# Fitting a Minibinder to a Blue Copper Protein

How do you hold on to a surface where glutamates lie beside exposed methionines and a leucine? Carboxylates are costly to pull out of water, while oily side chains favor being covered, and a binder has to accommodate both. That was the problem posed by our target, a blue (type 1) copper domain-containing protein from Hyphomicrobiales.

Here is the target: MNSKLAILAIFFTTSAFAAGEHAGSHDEFAVGTPGNASDAARTVEVELTETEDGQMVFKPDSVDVKRGETIRFMLHNTGELEHEFVLGKHEKLMDHKKEMMSQMDMKHDDPNAAFLAPGAKAELVWTFTNSGDFQFACLIPGHFESGMVGALVVTEDTAETN

And here is the starting minibinder, 64 residues long: QSILEQGLEFFYKAYTAKGELTPEQKKKTPNYHDLLSPDEQVEFLKQLAKIKYEYRKKMREENQ

A model of the two together, with the target as the first chain:
């Protein structure tokens, strides 16, 4: 006989904590999924900087994508301030901006985002699986409000023929 | 002097004197942002970012 038993294993099936493993949450991937650089259809270079009058900008501030494309973003912060490049739908970006307002030093560790110190370069590779109107933005407080947002439009890829 | 003006003046003086708030200064700073209306909060954040930009640009230009 199994003697012992004395030990009642109380298994708490702790549900996965919603916030704890939020990296890669379904909402953050409405814009698509991380991609592989070997699959990239093209490279898009994006400069993050400020203007002389104190606006904050991406150059370019608009990128058109065909659904299903993998884009390799090569990001370069040539400005004086820290900046972000965060991909997503407008509403989700605004939710993140509100969260950053309460923790101004908080770094984002999400796969759809890059944080760049002055002079830094970064690579972000993304596959755009859904058509729609998306954005890329800096969500550091005051930066979006100072103009740091770009349009990313994903259209259906109709097969082209000769 | 409005709360918006008080907050901007405080951060302008603190930032230009030291380049950045210390952790102790951050603890002692009133929550100016949270005391403002939504429209003033937007303006406050834009002006803080601009103050930081102008200071860093000035320091870089002075260091060549």
């Amino acid at each position: 006989m199994n003697s012992k038993l004395a030990i009642l294993a109380i298994f708490f099936t702790t549900s996965a904590f919603a916030a704890g493993e939020h990296a890669g949450s379904h909402d953050e991937f409405a814009v698509g999924t991380p991609g592989n650089a070997s699959d990239a259809a093209r490279t898009v270079e994006v400069e993050l900087t400020e203007t002389e009058d104190g606006q904050m900008v991406f150059k370019p501030d608009s990128v058109d994508v065909k659904r299903g494309e993998t884009i390799r973003f090569m990001l370069h912060n040539t400005g004086e301030l820290e900046h972000e490049f965060v991909l997503g739908k407008h509403e989700k970006l605004m939710d993140h901006k509100k969260e950053m307002m309460s923790q101004m030093d908080m770094k984002h560790d999400d796969p759809n985002a890059a944080f760049l110190a002055p002079g830094a370069k970064a690579e972000l590779v993304w596959t755009f699986t859904n058509s729609g109107d998306f954005q890329f933005a800096c969500l550091i407080p005051g930066h979006f409000e100072s103009g740091m947002v770009g349009a990313l439009v994903v259209t259906e890829d109709t097969a082209e023929t000769n | 002097q409005s709360i918006l003006e008080q907050g901007l003046e405080f951060f302008y003086k603190a930032y230009t004197a030291k380049g950045e708030l210390t952790p102790e200064q951050k603890k002692k700073t009133p929550n100016y942002h949270d005391l403002l209306s939504p429209d003033e909060q937007v303006e406050f954040l834009k002006q803080l970012a601009k103050i930081k930009y102008e200071y860093r640009k000035k320091m870089r230009e002075e260091n060549q």

Every structure and binding effect I describe was predicted by computer, and none was measured at the bench. A script chose the substitutions, and each mutant was compared with its parent, the best design up to that point. Unless I say otherwise, the parent stayed in place.

## K52->H and R56->V

Let's begin on the binder's third helix. K52 and R56 both rested against target L81 and formed salt bridges with E82. R56 also touched target E80 and hydrogen-bonded to its backbone.

With histidine and valine there, the modelled interaction got weaker. The binder shifted, and although both new residues touched target L81, the salt bridges and hydrogen bond were gone. Shorter, largely uncharged side chains probably could not replace those polar links.

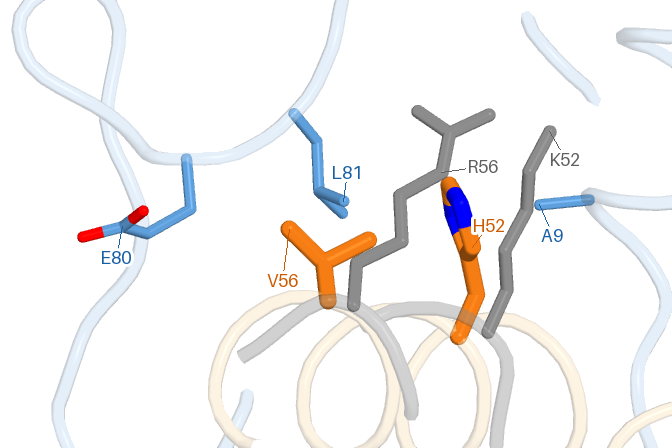
K52->H and R56->V near target E80 and L81, with the parent overlaid on the new pose; old side chains are gray, new ones orange and target residues blue. Dashes in these pictures mark polar contacts in a single prediction; the text goes by what most predictions agree on, which may be fewer bonds.

## K57->G and R60->Q

Farther along that helix, K57 and R60 both lay against target E80, with R60 forming a salt bridge.

Substituting glycine and glutamine was predicted to be severely damaging. The mutant could not be placed reliably, so I have no new contacts to offer. Losing both positive charges beside a glutamate is a plausible cause, and glycine may also have loosened the helix.

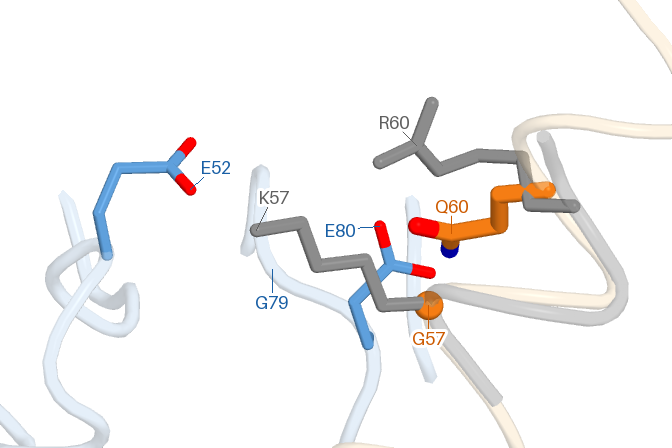
K57->G and R60->Q, overlaid on the parent's pose, with target E52, G79 and E80.

## H33->Y and D34->N

On the binder's second helix, H33 touched target M101, while D34 had no consistent partner.

This pair brought a predicted gain, and the mutant became the parent. Y33 still touched target M101, and N34 made no lasting contact. A larger aromatic ring may cover methionine better, or removing a negative charge may suit an acidic target. This mutant could not separate those explanations.

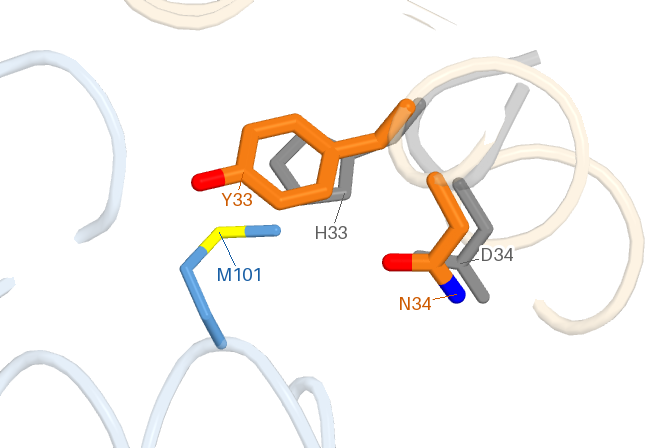
H33->Y and D34->N with target M101.

## A49->H and R56->D

In this parent, binder A49 sat against target M56 and G142. Binder R56 held the backbone of target E80 and paired with E82.

The predicted effect of histidine and aspartate was strongly negative, and no dependable binding arrangement emerged. Histidine may have crowded a spot sized for alanine, while aspartate would have brought negative charge toward the glutamates.

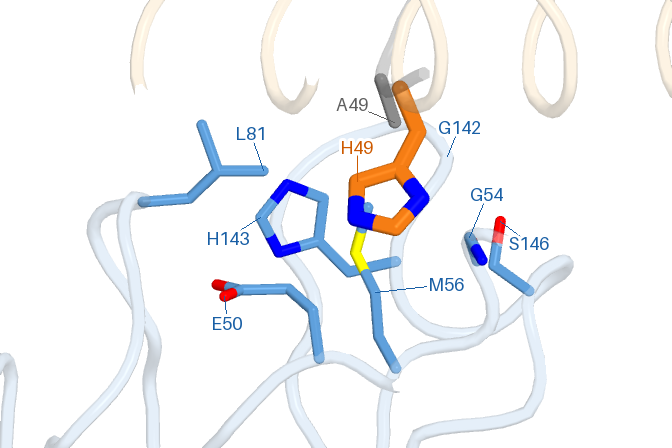
A49->H, overlaid on the parent's pose, near target M56, L81, G142 and H143.

## Y33->F and A49->F

Next, phenylalanine replaced both binder Y33, which lay on target M101, and binder A49, which met target M56 and G142.

The result was a large predicted loss. F33 kept the methionine contact, and F49 reached target M56, L81, G142, H143 and S146, but binder K46 lost target E145. Notice that touching more residues need not mean fitting better: the ring at 49 may have been wedged into too little room.

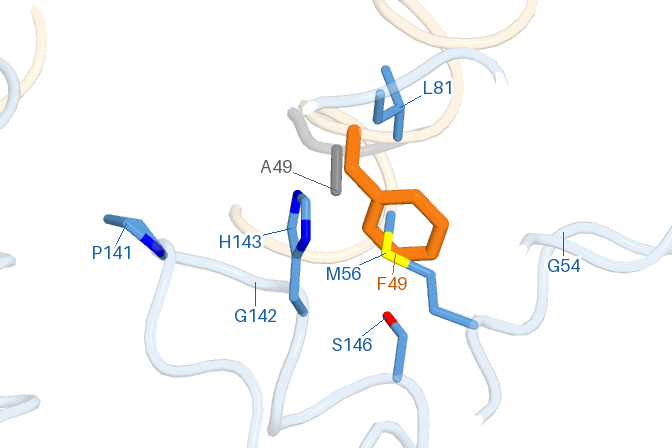
A49->F among target M56, L81, G142, H143 and S146.

## P30->I

Back on the binder's second helix, P30 touched target M104.

Isoleucine was predicted to strengthen binding and was carried forward. It contacted both target Q103 and M104, although binder K52 lost its links to target L81 and E82. Because this substitution came alone, we can credit it. The branched hydrocarbon probably covered this patch more fully, and removing proline may have steadied the helix.

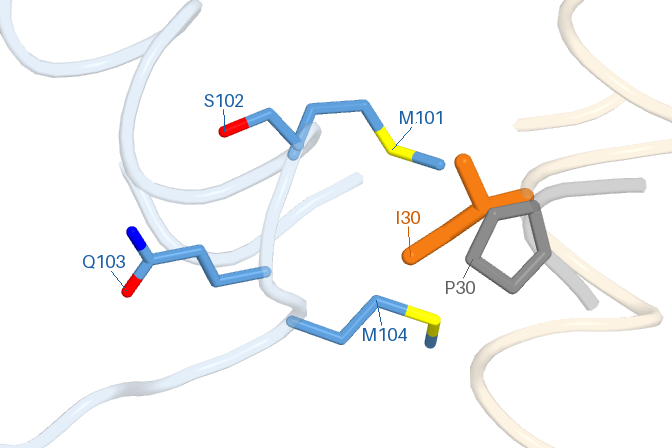
P30->I beside target M101, S102, Q103 and M104.

## L45->F and K46->A

Binder L45 lay against target M101 and E145, and its neighbor K46 also leaned on that glutamate.

Phenylalanine and alanine made the modelled interaction much weaker. F45 added target P141 and G142, but A46 only grazed the surface, and binder V42 lost target E145. The ring may have disturbed the helix's seating, or the lysine's reach and charge may have been missed.

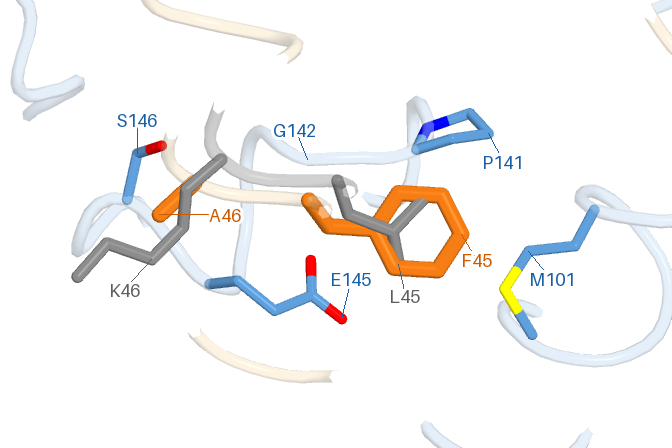
L45->F and K46->A with target M101, P141, G142 and E145.

## K57->L and R60->F

Here hydrophobic residues replaced binder K57, which touched target E80, and R60, which formed a salt bridge to it.

These substitutions were predicted to weaken binding sharply, leaving no trustworthy pose. Leucine suits helices well, so the simplest reading of this mutant and the earlier glycine and glutamine pair is that target E80 favors positive neighbors.

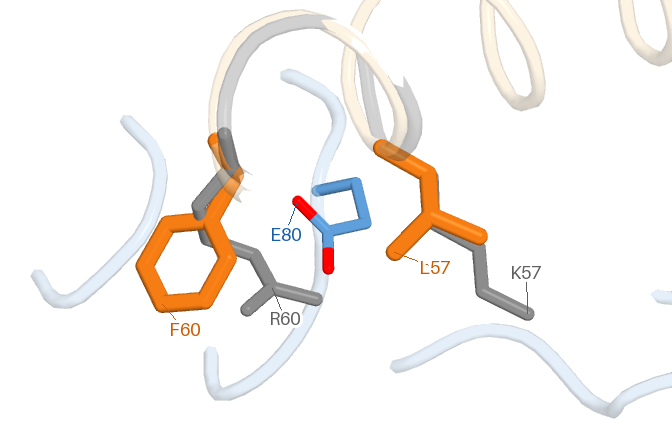
K57->L and R60->F, overlaid on the parent's pose, beside target E80.

## L21->V and Y53->K

L21, in a binder loop, only brushed target M104. Binder Y53 spread across target E50, E80 and L81.

Valine and lysine produced a steep predicted loss. V21 had no persistent contact, while K53 touched target E50 and L81 and hydrogen-bonded to the T51 backbone. The binder shifted, and its L45, A49 and R56 each lost a contact. My inference is that the broad ring helped seat the helix in a way that positive charge could not.

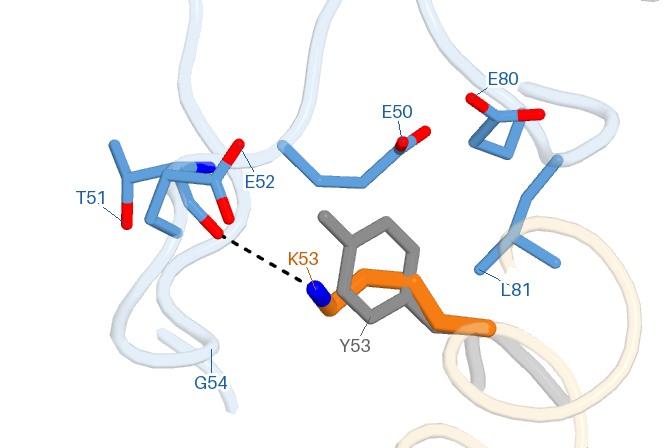
Y53->K near target E50, T51, E80 and L81.

## F10->M and F11->I

Neither F10 nor F11, on the binder's first helix, was in regular contact with the target.

Methionine and isoleucine were predicted to be advantageous, and both entered the parent. They stayed off the interface too, yet binder K52 regained target L81 and its salt bridge to E82, and binder Y53 hydrogen-bonded to the backbone of target T51. Repacking within the binder may have adjusted its third helix, though no direct contact explains the result.

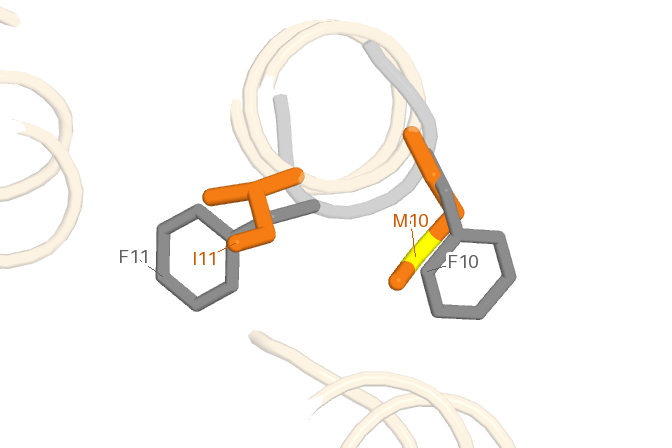
F10->M and F11->I, with no target residue near enough to draw.

## Y33->F

This time binder Y33, resting on target M101, lost its hydroxyl with no accompanying substitution.

The change was predicted to be tolerated, without a gain, so tyrosine stayed. F33 touched the same methionine, suggesting that the ring was what mattered. That also points to A49->F as the likely problem in the earlier double phenylalanine mutant.

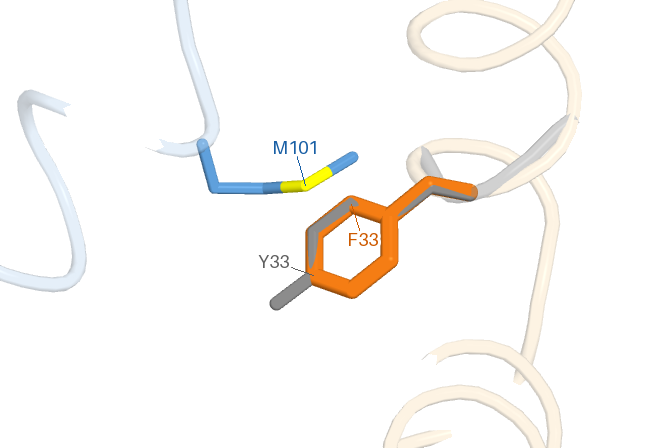
Y33->F against target M101.

## K50->I and Y53->W

Binder K50 scarcely reached target D53. Binder Y53 covered target E50, G54, E80 and L81 and hydrogen-bonded to the T51 backbone.

With isoleucine and tryptophan, the predicted effect was neutral. I50 skimmed target G54. W53 kept the tyrosine's neighbors, extended to target E52 and hydrogen-bonded to E50 instead. Apparently another broad ring with a hydrogen-bond donor could do the same job.

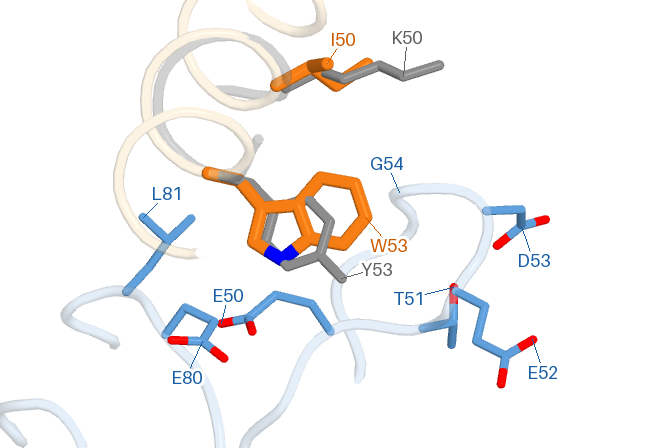
K50->I and Y53->W with target E50 through G54, E80 and L81.

## K26->G and R56->Q

Binder K26 lay along target M104. Binder R56 touched target L81, hydrogen-bonded to the E80 backbone and paired with E82.

Glycine and glutamine were predicted to be damaging. G26 hardly reached the methionine. Q56 touched target E80 and L81 without either polar link, and binder K52 lost its salt bridge too. As with valine, contact alone seemed a poor substitute for arginine's bonds, although glycine may share the blame.

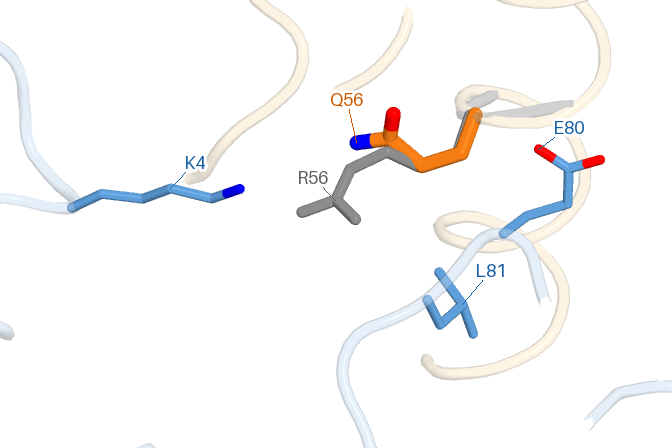
R56->Q near target E80 and L81, with the parent overlaid on the new pose.

## K26->R and L48->M

Binder K26 rested on target M104, while binder L48 made only glancing contact with target M104 and P141.

Arginine and methionine left the modelled interaction essentially unchanged. R26 kept the lysine's contact, and M48 settled more closely against both its neighbors, but binder I30 lost target Q103. Those small changes may have cancelled out.

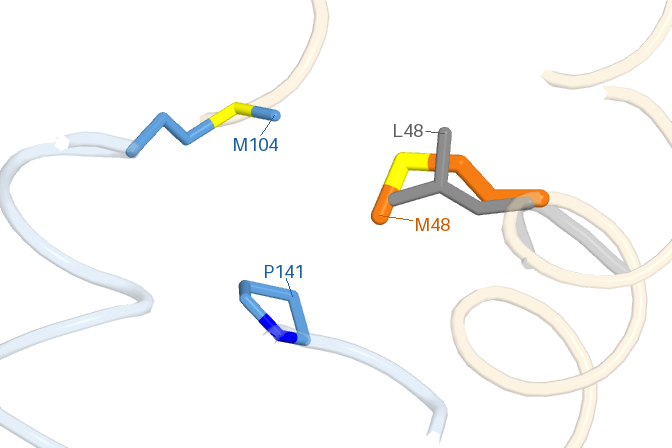
L48->M with target M104 and P141.

## I30->H and K57->Y

Binder I30 covered target Q103 and M104, and binder K57 met target E80.

For histidine and tyrosine, the predicted effect was negative. H30 instead touched target M101 and S102, hydrogen-bonding to the M101 backbone. Y57 only brushed target E80, and binder Y53 lost target G54 and its bond to T51. The new hydrogen bond apparently did not repay the lost packing and charge.

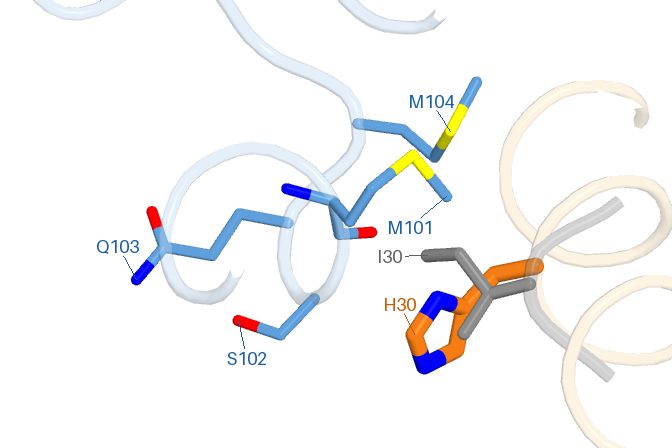
I30->H alongside target M101 through M104.

## V42->T

Binder V42 sat against target E145, and threonine offered a similar shape with a hydroxyl in place of a methyl.

The substitution brought neither a predicted gain nor a loss. T42 kept the contact, so shape may have mattered more here than polarity.

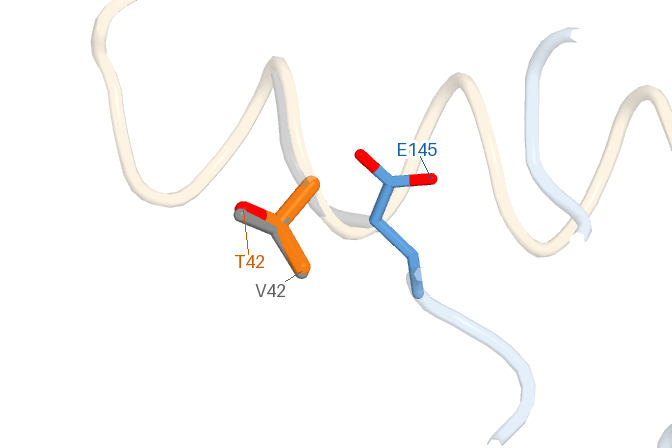
V42->T beside target E145.

## T29->Y and K57->L

Binder T29 touched target M104, while binder K57 lay against target E80.

Tyrosine and leucine were predicted to weaken binding. Y29 left target M104 and merely grazed M101, and binder I30 lost target Q103. L57 still touched the glutamate but offered no charge. An oversized ring, the missing lysine, or both could have been responsible.

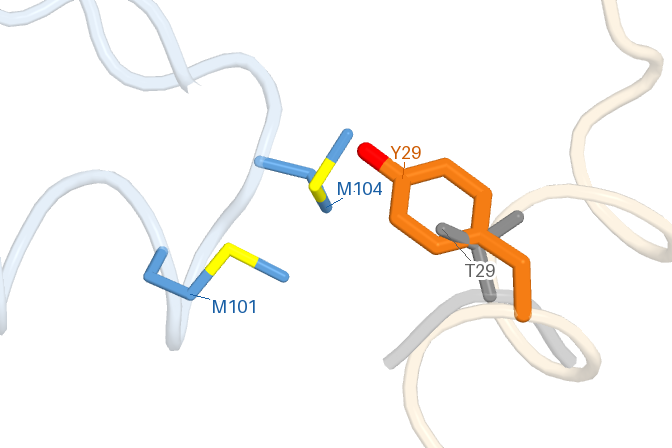
T29->Y with target M101 and M104.

## The final design and what the target wants

The best design carried F10->M, F11->I, P30->I, H33->Y and D34->N. Together they gave a large predicted gain over the start, with a confidently modelled interface.

Its sequence was: QSILEQGLEMIYKAYTAKGELTPEQKKKTINYYNLLSPDEQVEFLKQLAKIKYEYRKKMREENQ

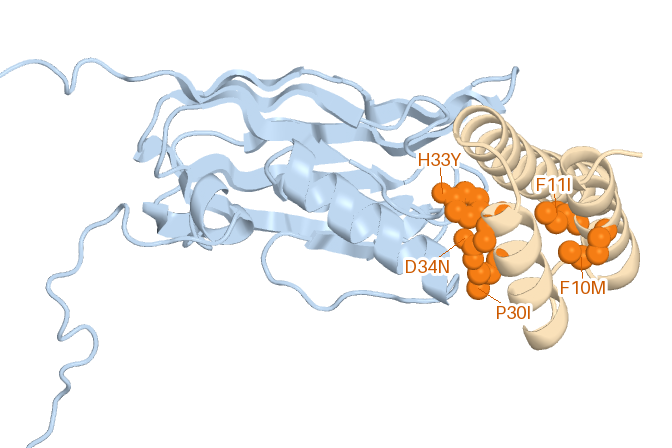
The final complex, with the target pale blue, the binder pale orange and side chains that differ from the start as orange spheres.

So what should you take home? First, the predictions favor long, positive side chains at binder positions 52, 56, 57 and 60, facing the target's E80, L81 and E82 loop. Binder R56 supplied both a salt bridge and a backbone hydrogen bond. Every mutant that removed one of these charges showed a predicted loss, although none was removed alone.

Second, they favor a close fit along the rest of the binder's third helix: tyrosine or tryptophan at 53, a small residue at 49 against target M56 and G142, and leucine and lysine at 45 and 46 beside target E145. Valine or threonine served at 42.

Third, they favor nonpolar cover for target M101 and M104, with isoleucine at binder position 30 and a six-membered aromatic ring at 33, supported by lysine or arginine at 26 and a compact residue at 29. Residues away from the interface deserve attention too, as binder positions 10 and 11 suggested.

On these predictions, the things to avoid are stripping positive charge from beside the acidic loop, giving up the ring at 53, and forcing bulky rings into positions 29, 45 or 49.